# Designing a nanobody against a putative Se/S carrier protein

The target, a putative Se/S carrier protein-like domain-containing protein from Oscillospiraceae (possibly one domain of it): MNFEYCLIVFNSTHAAMAAEKALKGSFEITIMPTLREISQSCGISVRFLPGDYDAVKAFLPGSPVPEGSYTIYGVARVDGKVVPQQLYPELA

The starting binder, a nanobody numbered sequentially along its chain: QVQLVESGGGLVQPGGRLRLSCAASGFTSDLYSMQWYRQSPGTERELVALILIRGSFTMYGDSVKGRFTISRDNAKTTVYLEMNSLKPEDTATYYCSAIAGLDDYWGRGTQVTVSS

Co-folded model of the target and the binder:
Amino acid sequence: MNFEYCLIVFNSTHAAMAAEKALKGSFEITIMPTLREISQSCGISVRFLPGDYDAVKAFLPGSPVPEGSYTIYGVARVDGKVVPQQLYPELA
Amino acid sequence: QVQLVESGGGLVQPGGRLRLSCAASGFTSDLYSMQWYRQSPGTERELVALILIRGSFTMYGDSVKGRFTISRDNAKTTVYLEMNSLKPEDTATYYCSAIAGLDDYWGRGTQVTVSS
């Protein structure tokens, strides 16, 4: 599946803002609304390039972003629809 | 079809104020963000301000925090950038942008020039 982007979704606005601050110096990122396909609530998420996935995943545990506060998705367009796939944590 | 149209740019003296508007049309829901970006010749485009159309979240670039305010009208179809205490370094083309799902949208830009 070819992802258009990766999206970090947070359990709080505090975690999202910590991630934006921590990542923006090293990675190309954008703040955007959390996709409704992921959550019914309106929230903010961090979008980044799919090619940076391994580096972003490795960066986050050492950052100010709290452990367990985020989920990373790959987001694709499939048959004209927005399709998120959870990448981290890996599903069993 | 989505369209974003900026207005309100112009020439202003240092210490002055301007209000930019971005009229949005063609969105099918209010689940999107709108942003102001700016770019001067020879520089990279920088985020100035961001607002979620649904909810109350706003965010500002460090160089404009405390001086600029992003807001929207009650119908959520027009976004404003109130620019106060303007400085020569605020001179740039200001672009309205929006993100909805997998799609990014851009206006044509409006010029702001701050000079004596």

The site on the target spans strand residues, including Y5, T30 to P33, I44, R47 and R77, the loop from T34 to R36, and helix residues M17, E20 and K24. The structures and binding effects here are predictions, not measurements, and may be mistaken.

Each variant is built on the current lead and compared with it. The starting binder holds that role until a variant improves on it.

## I99V

Problem: What does I99V, which shortens a CDR3 side chain by one carbon, do?

Solution: It is predicted to bind far worse. Isoleucine packs against target T30 and M32, while valine reaches only M32. The missing carbon probably leaves this patch underfilled.

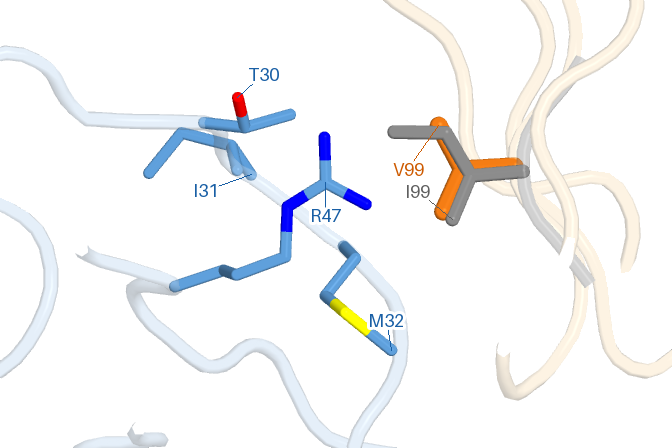
I99V near target T30, I31, M32 and R47, with the old side chain gray, the new one orange and target residues blue. The close-ups each come from a single predicted structure, whose polar contacts are dashed; only those that persist from model to model count as bonds in the text.

## R54G

Problem: How does R54G, removing a CDR2 side chain, affect the design?

Solution: The result is a large predicted loss. Arginine rests against target C42, whereas glycine has no stable contact. Binder Y32 gains target M32, P33 and L35, but binder L31, S33 and L52 lose target R36, P33 and I44, respectively. Glycine's flexibility may let the loops settle differently.

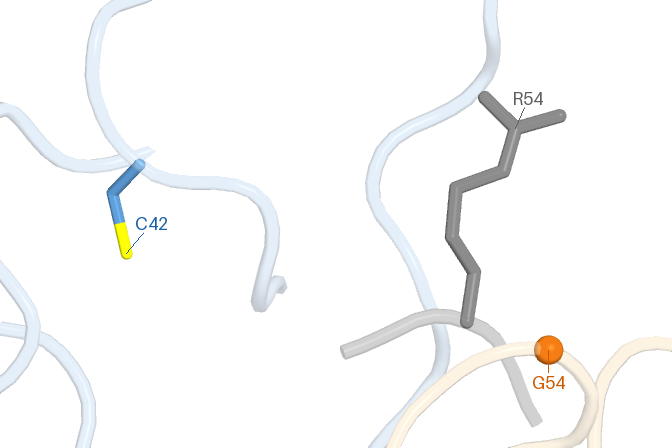
R54G beside target C42.

## L52T

Problem: What follows from L52T, a smaller and more polar residue in CDR2?

Solution: Predicted affinity is much lower. Leucine lies against target P33 and I44, but threonine only grazes I44. It seems too short and polar to cover this hydrophobic patch.

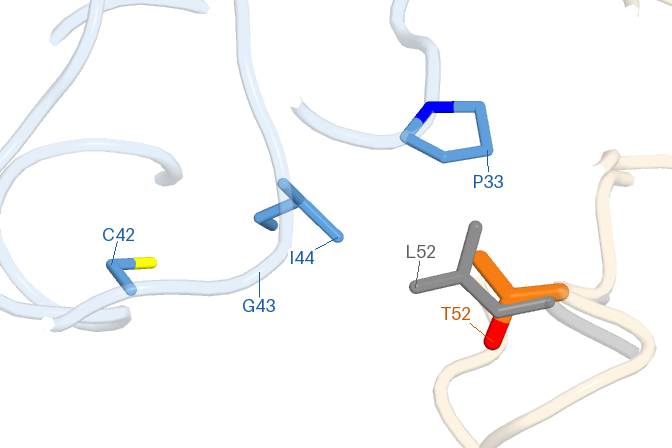
L52T with target P33, C42, G43 and I44.

## I99L

Problem: Does I99L, exchanging one isomer for another in CDR3, matter?

Solution: This variant is predicted to bind much worse. Isoleucine sits on target T30 and M32, but the leucine variant cannot be placed reliably. Since valine also fails, both isoleucine's length and its branching near the backbone may matter.

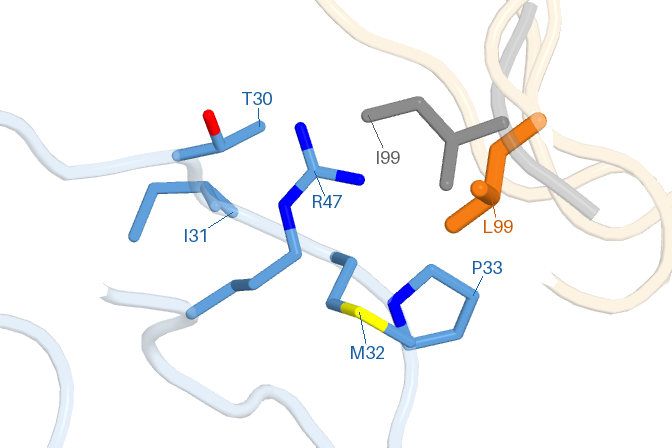
I99L with target T30, I31, M32, P33 and R47.

## L52H

Problem: How does the design fare with L52H, an imidazole ring in CDR2?

Solution: A large loss is predicted. No dependable pose emerges to show what replaces leucine's packing on target P33 and I44. Like threonine, histidine brings polar atoms to a nonpolar surface, which may be the shared cost.

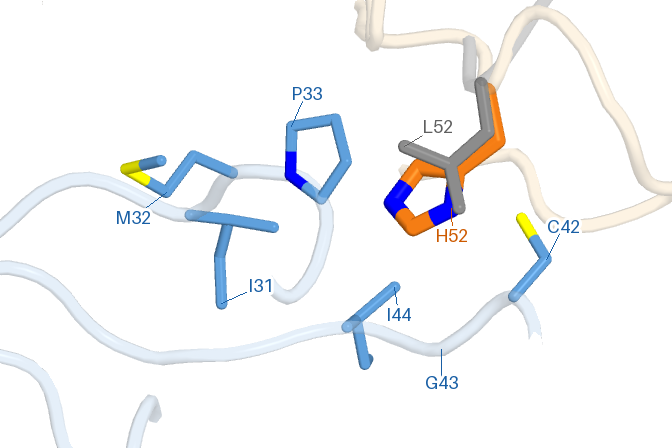
L52H laid onto the earlier design's pose, near target I31, M32, P33 and I44.

## L102Y

Problem: What is the effect of L102Y, a larger, aromatic residue in CDR3?

Solution: Predicted affinity falls steeply. Leucine nestles among target E4, Y5, R77 and V82, while the tyrosine variant's position is uncertain. A long, rigid ring may not fit that space.

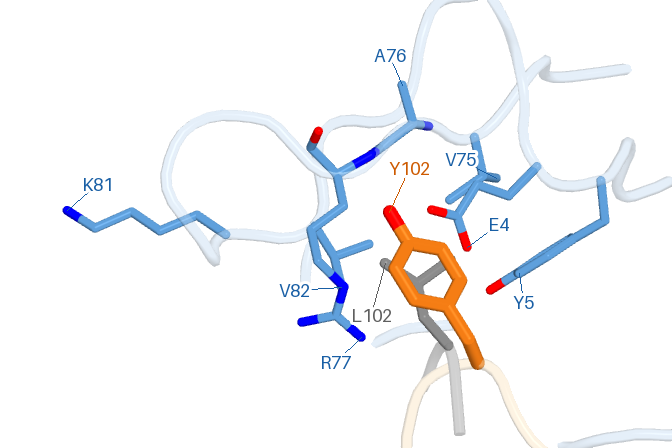
L102Y among target E4, Y5, V75, R77 and V82.

## S33M

Problem: What happens when S33M lengthens a CDR1 side chain?

Solution: The variant is predicted to bind worse. Serine touches only target P33, and methionine adds target I31 and M32, but binder L52 loses target I44. Methionine may crowd its neighbor, so extra contacts need not mean a better fit.

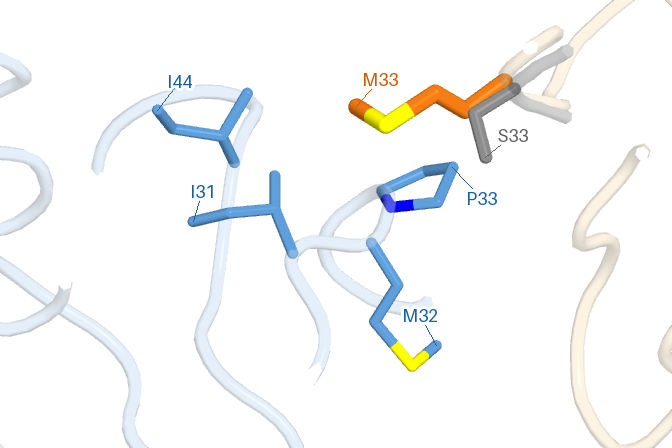
S33M with target I31, M32, P33 and I44.

## D104N

Problem: How does D104N, turning a CDR3 acid into an amide, change things?

Solution: It brings a large predicted loss. Aspartate forms a salt bridge with target R47, and with asparagine no trustworthy pose is found. The two are nearly the same size, which points to the negative charge as the important feature.

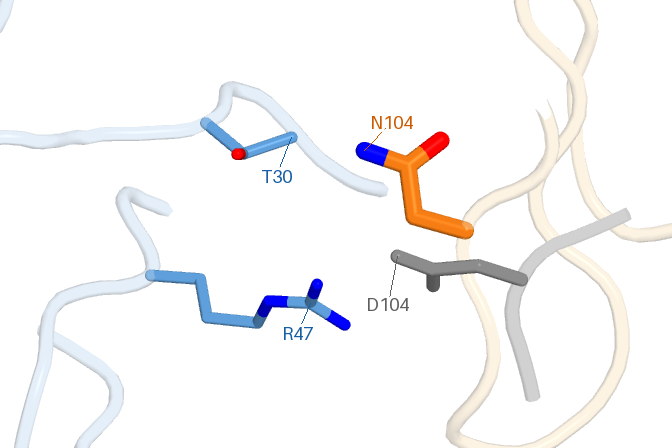
D104N near target T30 and R47.

## D103E

Problem: What comes of D103E, which extends a CDR3 acid by one carbon?

Solution: Predicted affinity is about the same, and the current lead stays. Both acids form a salt bridge with target R77, whose flexible side chain can probably accommodate either length.

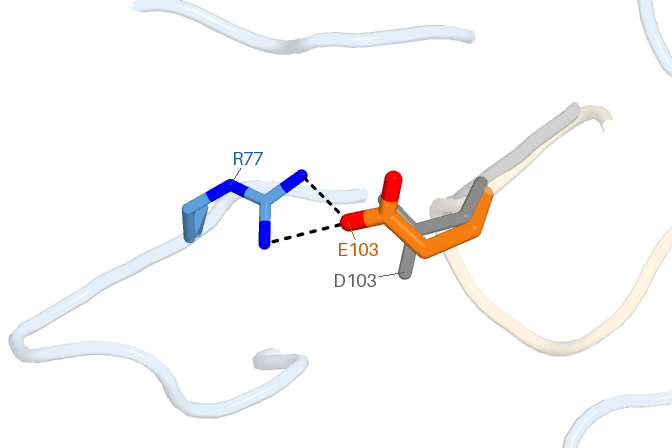
D103E beside target R77.

## R54K

Problem: Does R54K, swapping one basic residue for another in CDR2, make a difference?

Solution: There is little predicted change, so arginine remains. Lysine gives up the contact with target C42, just as glycine does. That contact therefore seems dispensable, and glycine's penalty more likely reflects loop shape or the loss of a long, charged side chain.

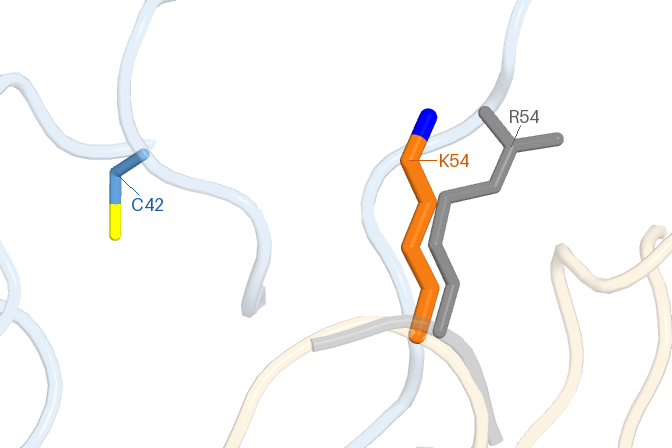
R54K beside target C42.

## L102S

Problem: What does L102S, a small polar residue in CDR3, do?

Solution: It is predicted to bind far worse. Leucine's packing on target E4, Y5, R77 and V82 gives way to an unreliable pose. Serine probably underfills the space that tyrosine may overfill, suggesting a need for a medium hydrophobic side chain.

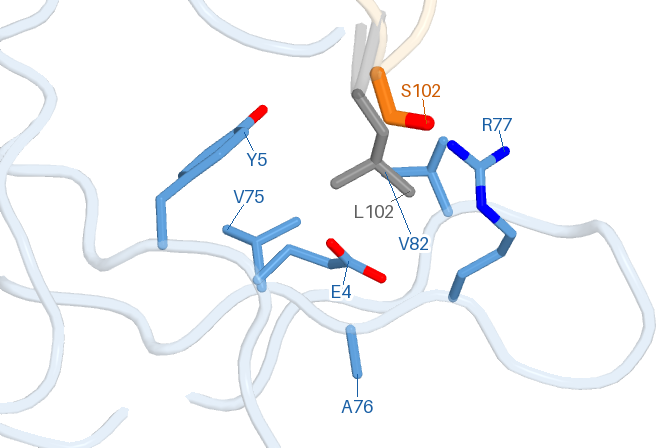
L102S laid onto the earlier design's pose, among target E4, Y5, V75, R77 and V82.

## M59V

Problem: How does M59V, a shorter, branched residue in CDR2, perform?

Solution: Predicted affinity is far lower. Methionine spans target M17 and E20 on the helix and I31 on a strand, while the valine variant has no convincing placement. Valine likely lacks the reach to bridge them.

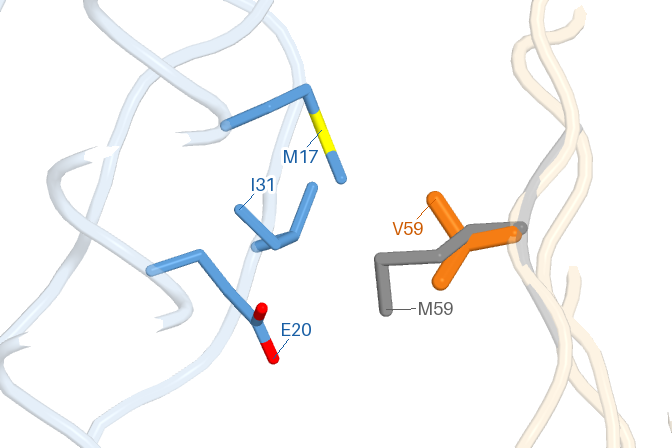
M59V laid onto the earlier design's pose, with target M17, E20 and I31.

## L31N

Problem: What results from L31N, an amide replacing a hydrophobic CDR1 side chain?

Solution: This is a predicted gain, and the variant becomes the current lead. Leucine packs on target P33 and R36. Asparagine keeps R36 and trades P33 for a hydrogen bond to the backbone of target T34. This loop seems to reward a polar partner for its backbone.

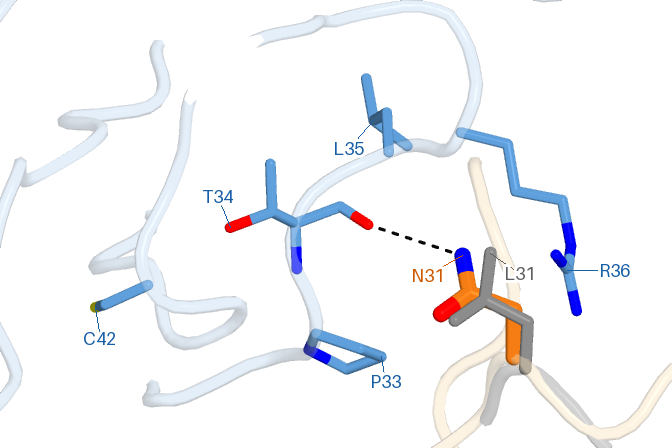
L31N with target P33, T34, L35 and R36.

## G101E

Problem: With N31 in place, what does G101E in CDR3 do?

Solution: Predicted affinity hardly moves, and glycine stays. Both residues hydrogen-bond to target Y5 through their backbone. Glutamate also packs on target L35 and hydrogen-bonds to the R36 backbone, but approaches the like-charged target E37. Binder N31, R54 and I99 gain target P33, R36 and T30, respectively, while binder L102 loses target E4 and Y5. These effects may cancel.

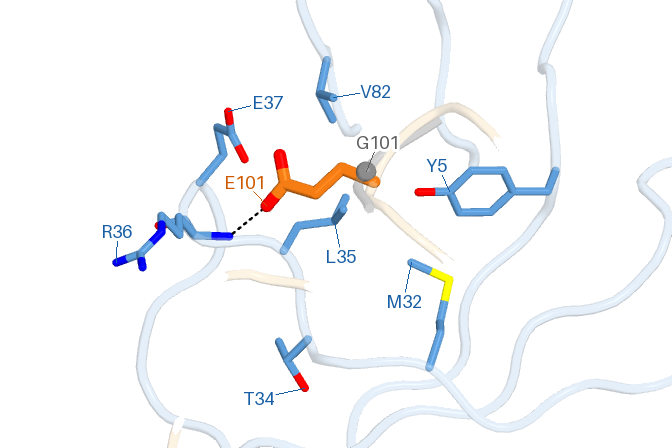
G101E with target Y5, L35, R36 and E37.

## N31Y

Problem: How does N31Y, an aromatic ring at this CDR1 position, compare?

Solution: Predicted affinity is lower. Tyrosine still packs on target R36 but lacks asparagine's hydrogen bond to the target T34 backbone. Leucine lacks it too, supporting the idea that this bond is asparagine's advantage.

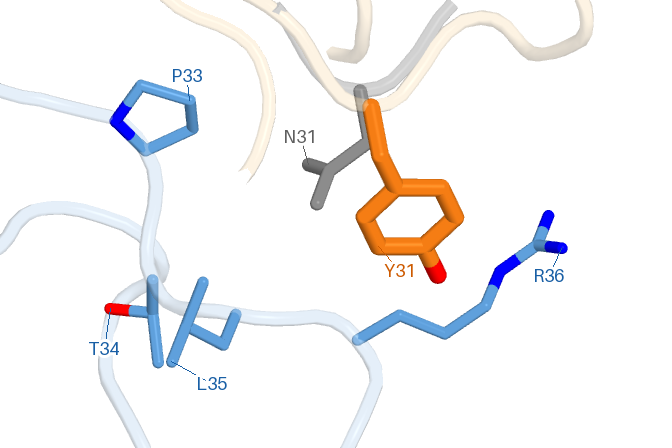
N31Y with target P33, T34, L35 and R36.

## S29D

Problem: What is the effect of S29D, adding a negative charge to CDR1?

Solution: No clear change is predicted, so serine is kept. Serine only brushes target R36, whereas aspartate forms a salt bridge with it. The new pairing may merely repay the cost of shedding water from both charges.

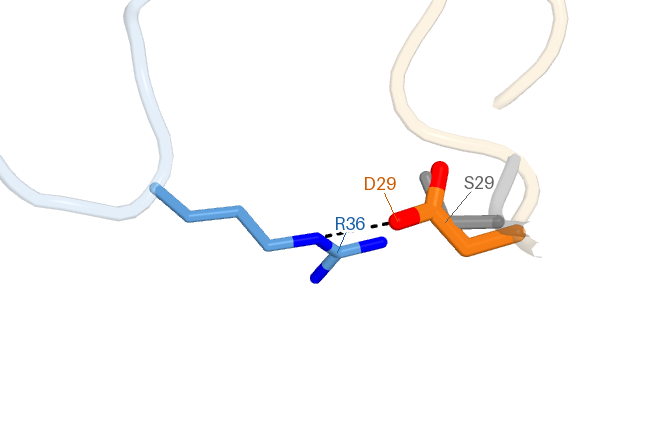
S29D beside target R36.

## L52F

Problem: What happens with L52F, a phenyl ring in CDR2?

Solution: The variant is predicted to bind better and becomes the current lead. In the N31 design, leucine packs only on target P33, while phenylalanine covers target I31, M32, P33 and I44. Binder framework residue D62 also gains a salt bridge with target K24. Given the threonine and histidine results, this patch appears to favor a large, fully nonpolar side chain.

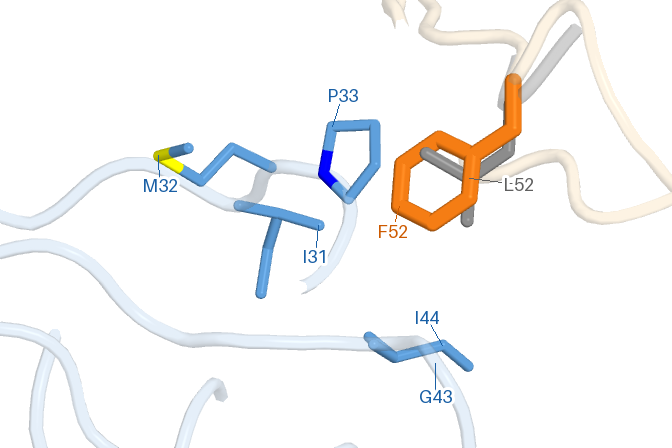
L52F with target I31, M32, P33, G43 and I44.

## The final design and what the target wants

The best design overall carries L31N/L52F and is predicted to bind far better than the start, with a confidently modelled interface.

Its sequence: QVQLVESGGGLVQPGGRLRLSCAASGFTSDNYSMQWYRQSPGTERELVALIFIRGSFTMYGDSVKGRFTISRDNAKTTVYLEMNSLKPEDTATYYCSAIAGLDDYWGRGTQVTVSS

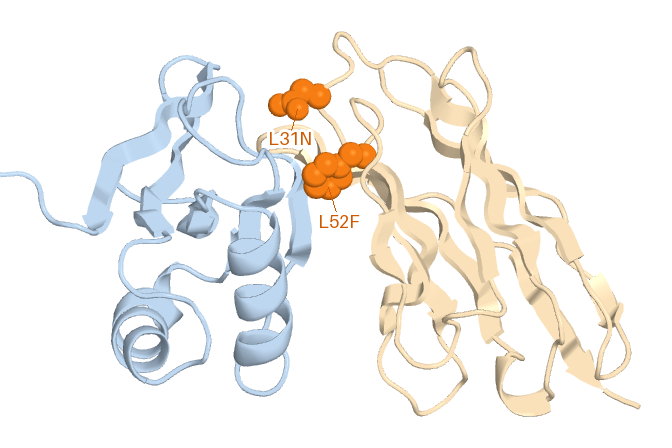
The whole final complex, with the target pale blue, the binder pale orange and the side chains that differ from the start as orange spheres.

The predictions favor closely fitted hydrophobic side chains over target I31 to P33 and their neighbors. Binder position 52 prefers phenylalanine, 99 isoleucine against target M32, and 59 a long methionine reaching the helix. Position 102 prefers leucine, seated among target Y5, R77 and V82. Binder L50 and F57 add packing, though neither is varied here.

Among polar contacts, the predictions favor asparagine at binder position 31 for the target T34 backbone and aspartate at 104 for target R47. Either acid serves at 103 opposite target R77, and either arginine or lysine at 54. Adding an acid at 29 or 101 brings no clear predicted benefit.

The changes to avoid, by these predictions, are shortening binder residues 59, 99 or 102, putting leucine at 99, placing polar side chains at 52, adding bulk at 31, 33 or 102, using glycine at 54, and neutralizing D104.